The target is a VapC family toxin from Puniceicoccales, part of a type II toxin-antitoxin system.

Target sequence, possibly one domain of the protein: MGGLRYLLDTSVYSQRLRRKPHPGVVQRWSEAGDASFAISIICEAEVLYGLEKKGTDRLWAEYRGFLQNKLVVLPLDRKVIEIYAKTKAEMQSNGHTVGEFDLLIAVTALANQLTLATLNVRDFSKVPDLQVEDWS

The binder is a nanobody, numbered sequentially along its chain, and starts as: QVQLVETGGGLVQPGGSLKLSCAASGSISSFSGAGWYRQAPGKQRELVATMLSLGMVYSEDSVKGRFTISRDNAKNTVYLQMNSLKPEDTAVYYCNADDDDWGGPEYWGQGTQVTVSS

The two are predicted to dock like this:
Amino acid sequence: MGGLRYLLDTSVYSQRLRRKPHPGVVQRWSEAGDASFAISIICEAEVLYGLEKKGTDRLWAEYRGFLQNKLVVLPLDRKVIEIYAKTKAEMQSNGHTVGEFDLLIAVTALANQLTLATLNVRDFSKVPDLQVEDWS
Amino acid sequence: QVQLVETGGGLVQPGGSLKLSCAASGSISSFSGAGWYRQAPGKQRELVATMLSLGMVYSEDSVKGRFTISRDNAKNTVYLQMNSLKPEDTAVYYCNADDDDWGGPEYWGQGTQVTVSS
């Protein structure tokens, strides 16, 4: 896992499936390179769900050719789950909420000391100690 | 609205060649995703070849090296060059296009018959 700097959320990761990906994502991905990135297993689950729901054979071919097995996939291991429980409890005691999948992605970044790269910075603003970059 | 029209099918002997054309009409800003499918009698329709992002192409393993997908942007037309044809390539061939967005529409042509027989 040496050299990882970023955890990509789904908004950034899925850009590789688009014919017209967001230019900010294209530039930053190209500059940092695949070796700098990981995704959460939750992020991969979200992409797979999108493909099962509305994926054409072309989008499946894009996924298999350009995304599947290209980046490190970080699991929901014991360290991640422990940080999840602590972070969720802390956020709830302060009256803050975030979607469960977003929280699991965020704490995966925390547990692995990675910066979360996203197009939706506001979704993560209440997560304590999380480093977030806006890749828009 | 996009309409897709296939041409170029026909009867050909084993080892022969055909070139299929798929012309698009209407608003076609997303035509770059066009591909070819086939359906043999009694079988499920299967992807044969498709255009991918960044000018890349995909071809199914059974036709790799024999079939080539290509595009002429000026004519809004996608082609399938089929070489070294075999009887198992006999099928109705369909042109298909989709757009870039998840949940966007898919478009299908009416199909063109390809028959490979002595």

The target site comprises helical Q15 to L17, the R18 to K20 loop, and a largely helical stretch between G50 and F66. All structures and binding outcomes here are computed predictions, not measurements. Mutations always refer to the binder.

## Positions 58 and 106

Is Y58W+E106P predicted to be better, worse or a tie? Worse than the starting design. Originally, Y58 in CDR2 rests against target A61, and E106 in CDR3 against target T56. The variant has no reliable modelled pose, so contacts cannot explain the decline.

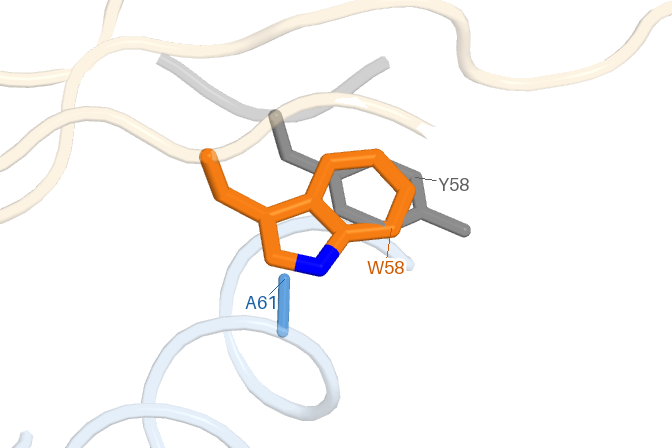
Y58W beside target A61, with the old side chain gray, the new one orange and target residues blue. Throughout, dashed lines are the polar contacts of just the one model drawn; the description keeps to bonds found in a majority of the models.

## Position 56

Is M56R expected to retain less affinity than the starting design? No, it holds more and becomes the current lead. Arginine's long stem preserves this CDR2 position's contact with target F66. Its positive tip lies near the like-charged target R16, however, so the contacts leave the gain unexplained.

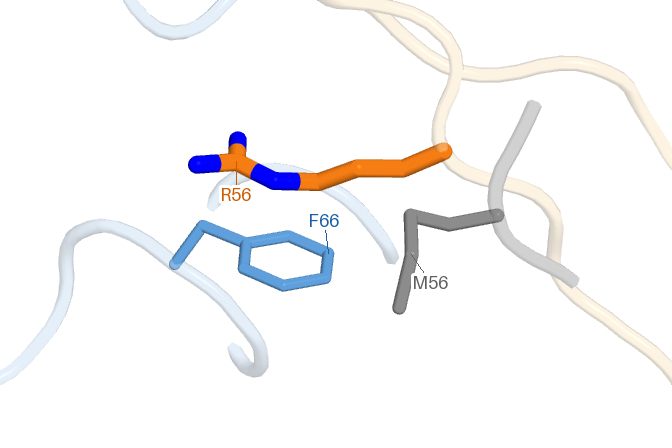
M56R with target F66.

## Position 34

Does A34M reduce predicted binding? No, binding holds, and the current lead stays. In CDR1, alanine only grazes target R19, and the longer methionine finds no lasting partner.

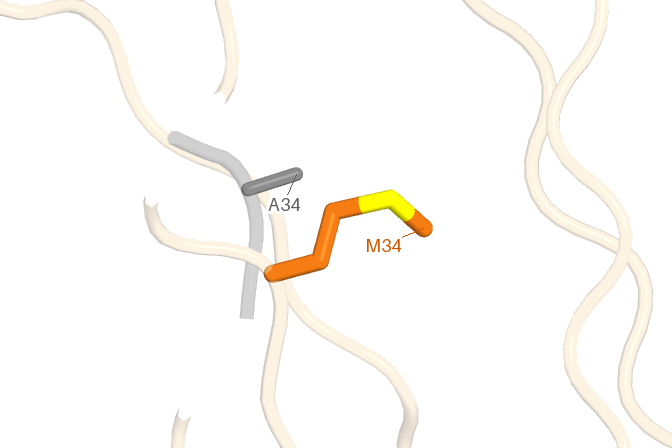
A34M, with no target residue close enough to draw.

## Position 100

How does D100T compare with the current lead? It is a predicted tie and is not kept. D100 in CDR3 forms a salt bridge with target R18 and hydrogen bonds to the backbone of R19 and K20. Threonine gives these up, which suggests they add little net benefit, perhaps because water competes for them.

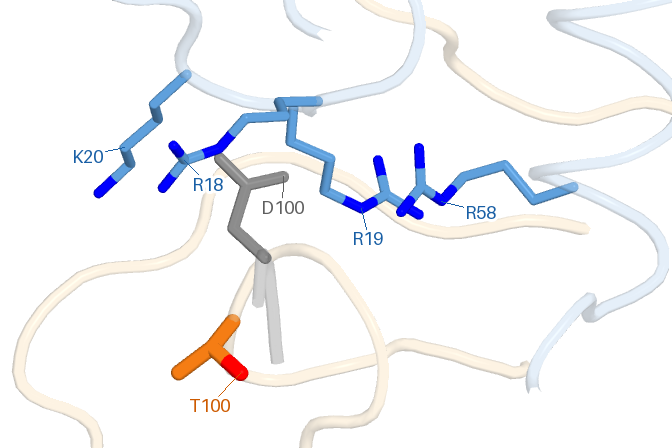
D100T with target R18, R19, K20 and R58.

## Positions 33 and 34

Does G33M+A34M retain less predicted affinity than the current lead? No, it holds more, and both mutations carry forward. In CDR1, G33 offers a backbone hydrogen bond to target R19, whereas M33 lies against R19 and R58. Binder F31 also gains contact with target K20. Since A34M alone ties, M33 is the likelier contributor, its flexible nonpolar chain suiting the arginines' hydrocarbon stems.

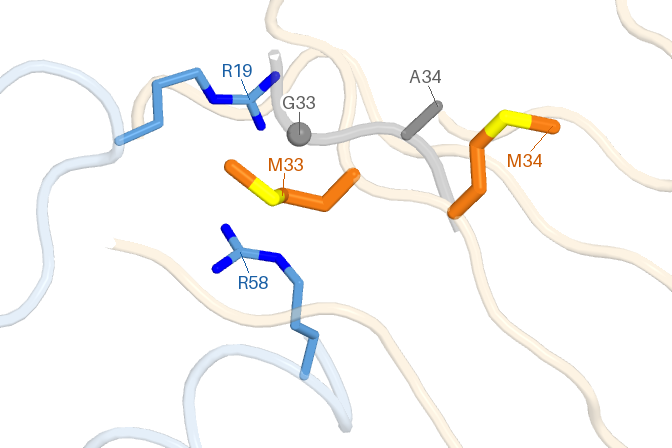
G33M+A34M with target R19 and R58.

## Position 96

Does N96E reduce predicted binding? Yes, and it is set aside. Glutamate gives this previously unengaged CDR3 position a salt bridge with target R58, but framework Y37 loses its packing against target D57. In this setting, the new pair may not repay the cost of drawing a charge out of water.

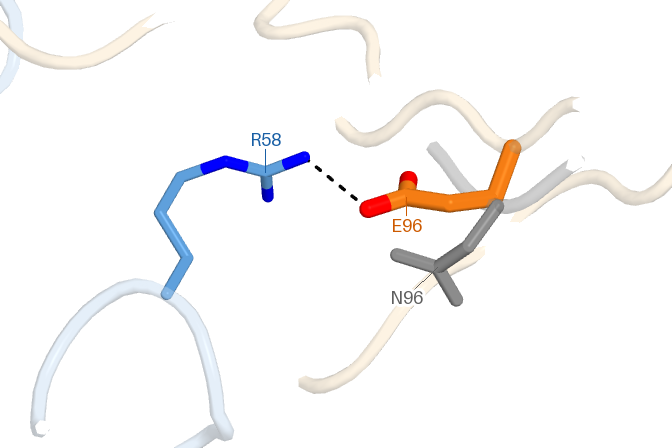
N96E with target R58.

## Positions 32, 53 and 106

Where does S32T+S53K+E106Q stand against the current lead? It is predicted to be better and takes over. In CDR2, K53 loses serine's side-chain hydrogen bond to target E62 but keeps the backbone one, and reaches the backbone of target R16 and R18. Lysine's amine suits backbone carbonyls, though its contribution is not isolated. T32 skims target R19 as serine does, and Q106 loosens the contact with target T56.

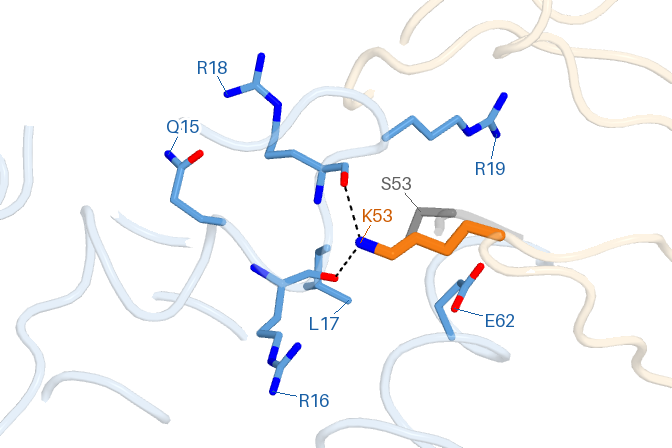
S53K with target R16, R18, E62 and nearby residues.

## Position 31

Is F31G expected to retain less affinity than the current lead? Yes, far less. F31 in CDR1 lies against target R19 and K20 and bonds to R19 through its backbone. Glycine keeps only a glancing touch, and binder M33 also loses R19. The ring probably steadies this region by covering the long basic side chains.

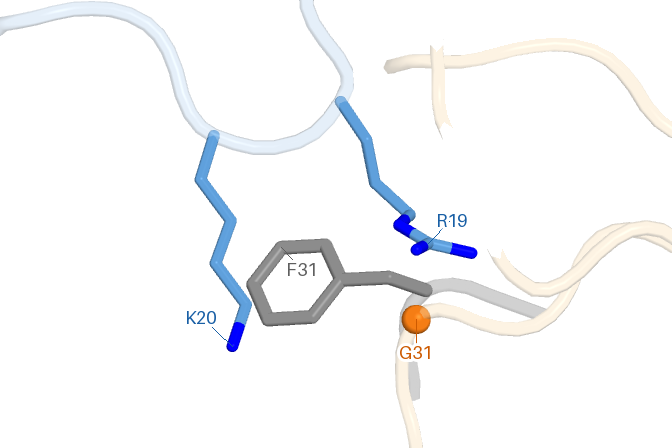
F31G with target R19 and K20.

## Positions 33, 52 and 53

Does M33G+L52F+K53S reduce predicted binding? Yes, so the current lead stays. G33 gives up packing against target R19 and R58, and S53 bonds to target E62 without reaching the R16 and R18 backbone. F52 meets the same residues as leucine, so the two reversions are the likelier causes.

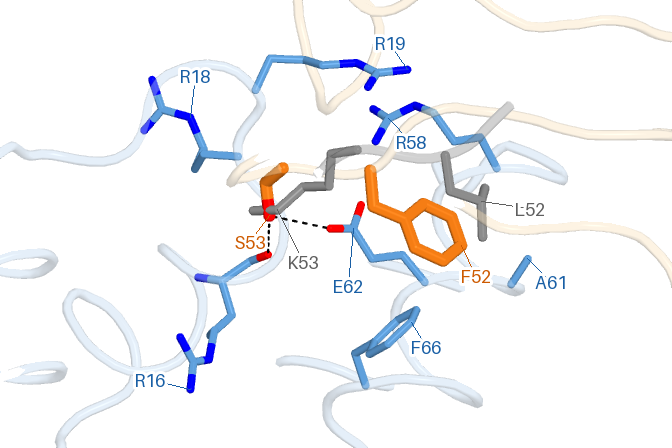
K53S and L52F with target R16, R18, E62, F66 and nearby residues.

## Position 56 again

Is R56F computed to be better, worse or level? Worse, and it is dropped. In the current lead, R56 touches target F66 and forms a salt bridge with E62. Phenylalanine keeps only the F66 contact. With methionine also trailing arginine, nonpolar contact alone appears less suitable here.

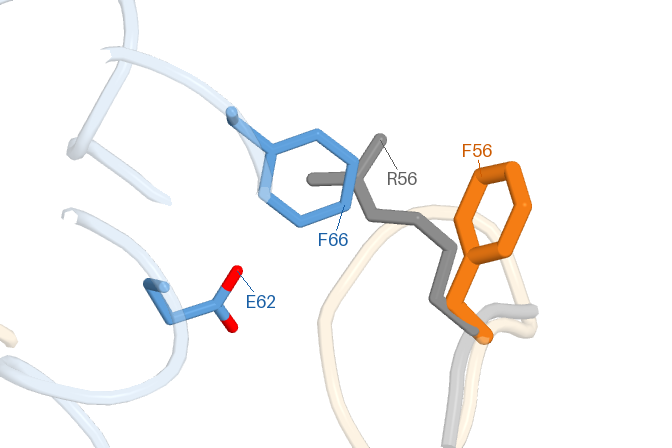
R56F with target E62 and F66.

## Positions 96 and 101

Does N96E+D101S retain less predicted affinity than the current lead? No, it holds more and becomes the new lead. E96 turns a hydrogen bond with target R58 into a salt bridge. Where D101 has no stable partner, the small, neutral S101 bonds to target R19 and nestles against L59. N96E alone fares worse on an earlier lead, so its value may depend on serine or the intervening mutations.

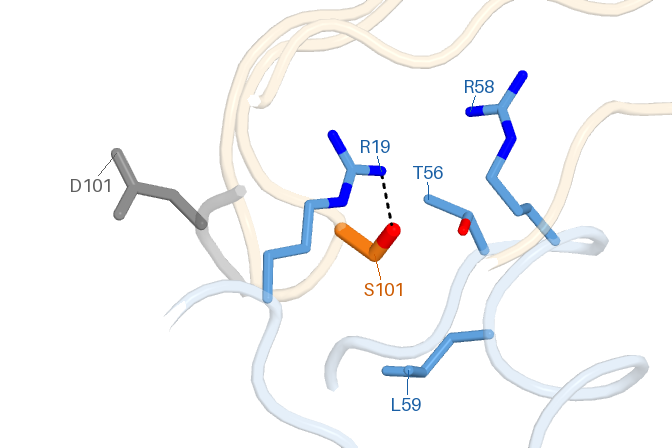
D101S with target R19, T56, R58 and L59, the old binder laid onto the new pose.

## Positions 31 and 100

Does F31D+D100S reduce predicted binding? Yes, sharply. D31 keeps its contacts with target R19 and K20 and adds a salt bridge to K20. S100 gains a backbone bond to R19, while S101 leaves target L59. Given the earlier results at these positions, losing the aromatic ring is the likelier cause, despite the matching charge.

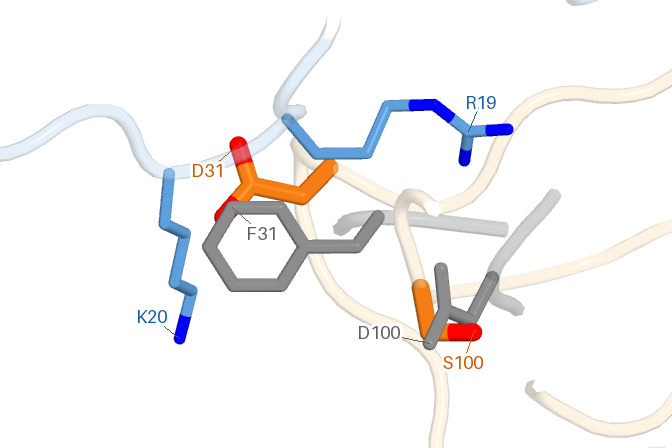
F31D+D100S with target R19 and K20.

## Positions 56 and 98

How does R56K+D98E fare against the current lead? It is predicted to be far worse. K56 still touches target F66. In CDR3, E98 keeps the salt bridges to target R19 and R58 and reaches T56, but loses the backbone bond to R19, as does F31. Both mutations preserve charge, so shape probably matters, though either could be responsible.

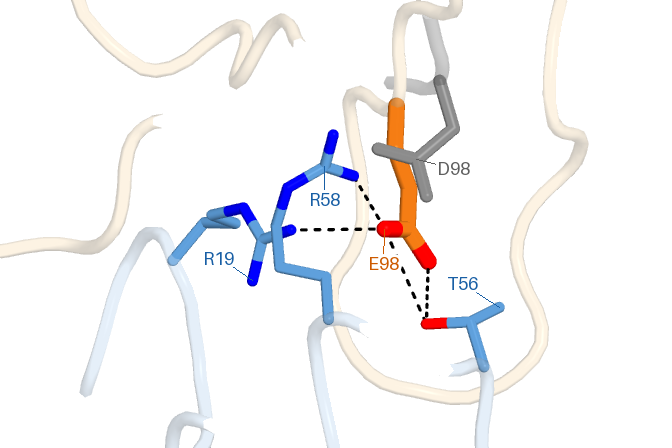
D98E with target R19, T56 and R58.

## Positions 52 and 101

Is L52N+S101D expected to retain less affinity than the current lead? Yes, far less. L52 lies against target E62 and F66, and S101 against L59. Placing polar and charged groups beside that nonpolar pair, F66 and L59, may be costly, but no dependable pose is available to show it.

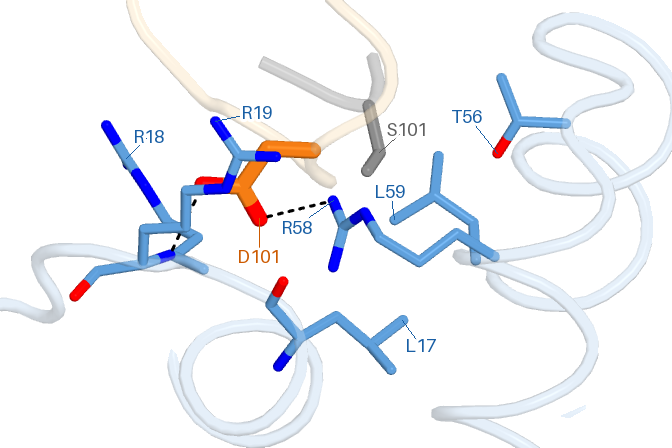
S101D with target R19, L59 and nearby residues.

## Positions 34 and 96

Does M34I+E96N reduce predicted binding? Yes, greatly. M34 only brushes target R58, while E96 pairs with its charge, which neutral asparagine cannot do. That loss is a plausible cause, but the variant's pose is too uncertain to tell.

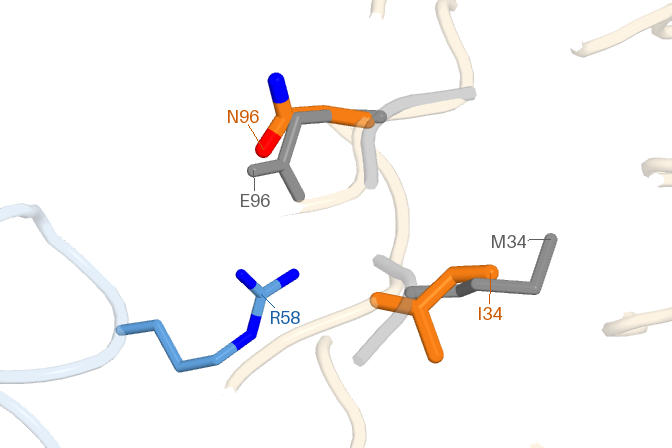
E96N and M34I with target R58, the variant laid onto the earlier design's pose.

## Positions 35 and 96

Is G35R+E96T predicted to be better, worse or a tie? Far worse. The variant removes the acid paired with target R58 and puts a bulky positive residue where G35 in CDR1 just reaches that arginine. Crowding and repulsion are plausible, though no trustworthy pose confirms them.

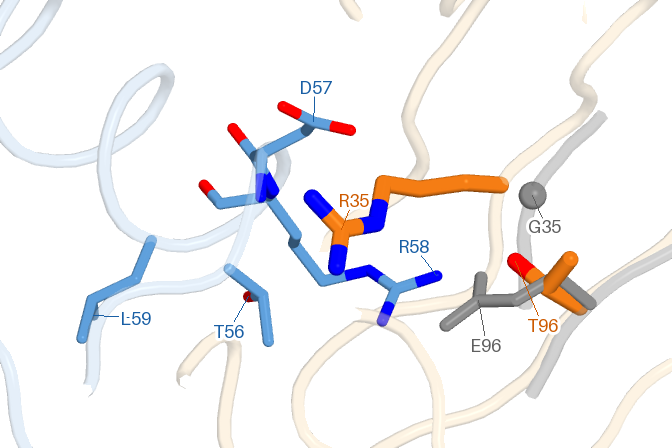
G35R+E96T with target T56, D57, R58 and L59, the variant laid onto the earlier design's pose.

## Positions 33 and 101

Does M33G+S101D retain less predicted affinity than the current lead? Yes, it retains less. D101 forms a salt bridge with target R19 and stays against L59, but G33 hardly reaches R19 or R58. The new charge pair may not compensate for methionine's lost packing.

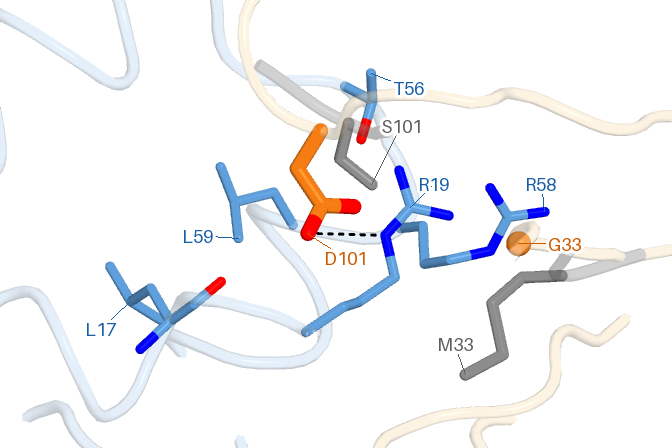
S101D and M33G with target R19, R58, L59 and nearby residues.

## Positions 53, 98 and 102

Does K53R+D98Y+W102Q reduce predicted binding? Yes, by a wide margin, and the pose shifts. R53 bonds to the target backbone at L17 instead of R16 and R18. Y98 forfeits the salt bridges to target R19 and R58. In CDR3, Q102 abandons tryptophan's nonpolar patch of target L17, G50, L51 and L59. Any of these could contribute.

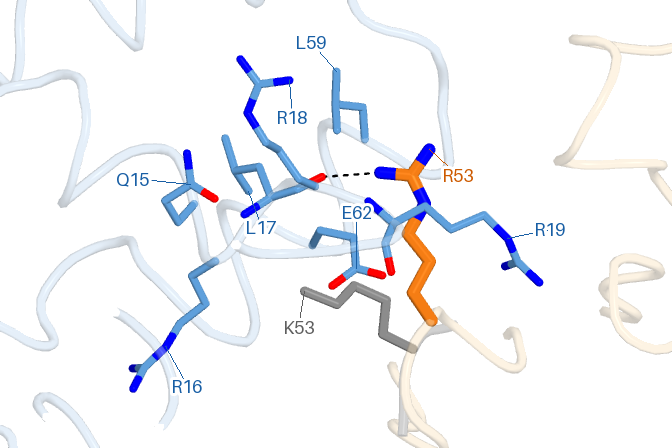
K53R with target R16, L17, R18, E62 and nearby residues.

## What this target favors

The best design overall carries S32T+G33M+A34M+S53K+M56R+N96E+D101S+E106Q. It is predicted to bind far better than the start, with a moderately confident interface.

Final sequence: QVQLVETGGGLVQPGGSLKLSCAASGSISSFTMMGWYRQAPGKQRELVATMLKLGRVYSEDSVKGRFTISRDNAKNTVYLQMNSLKPEDTAVYYCEADDDSWGGPQYWGQGTQVTVSS

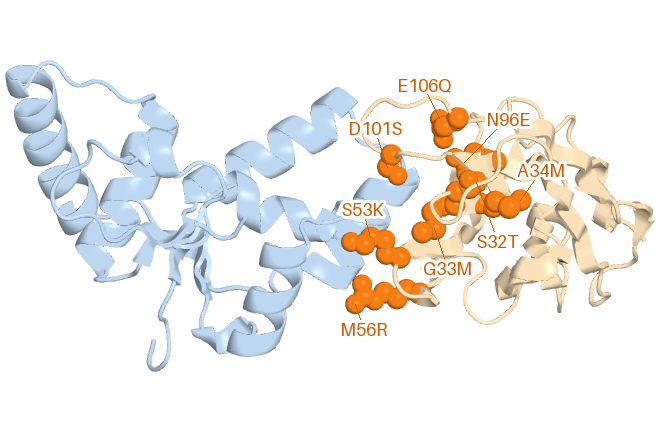
The final complex, with the target pale blue, the binder pale orange and side chains that differ from the start as orange spheres.

The predictions favor surrounding target R19 and R58 with both packing and charge. Binder F31 and M33 supply nonpolar bulk, D98 supplies a short acid, and E96 adds another acid in the final context, alongside a small, neutral S101.

They also favor keeping binder W102 on the target's leucine-rich patch, L52 and R56 against target F66, and K53 reaching the backbone of target R16 and R18. Binder Y37 and Y58 meet target D57 and A61. Much of this evidence comes from combined mutations, so individual contributions remain uncertain.

The predictions argue against stripping bulk from binder positions 31, 33 or 102, adding positive charge near target R58, or assuming that a mutation preserving charge is harmless. An extra salt bridge is no guarantee of improvement, especially when packing is lost with it.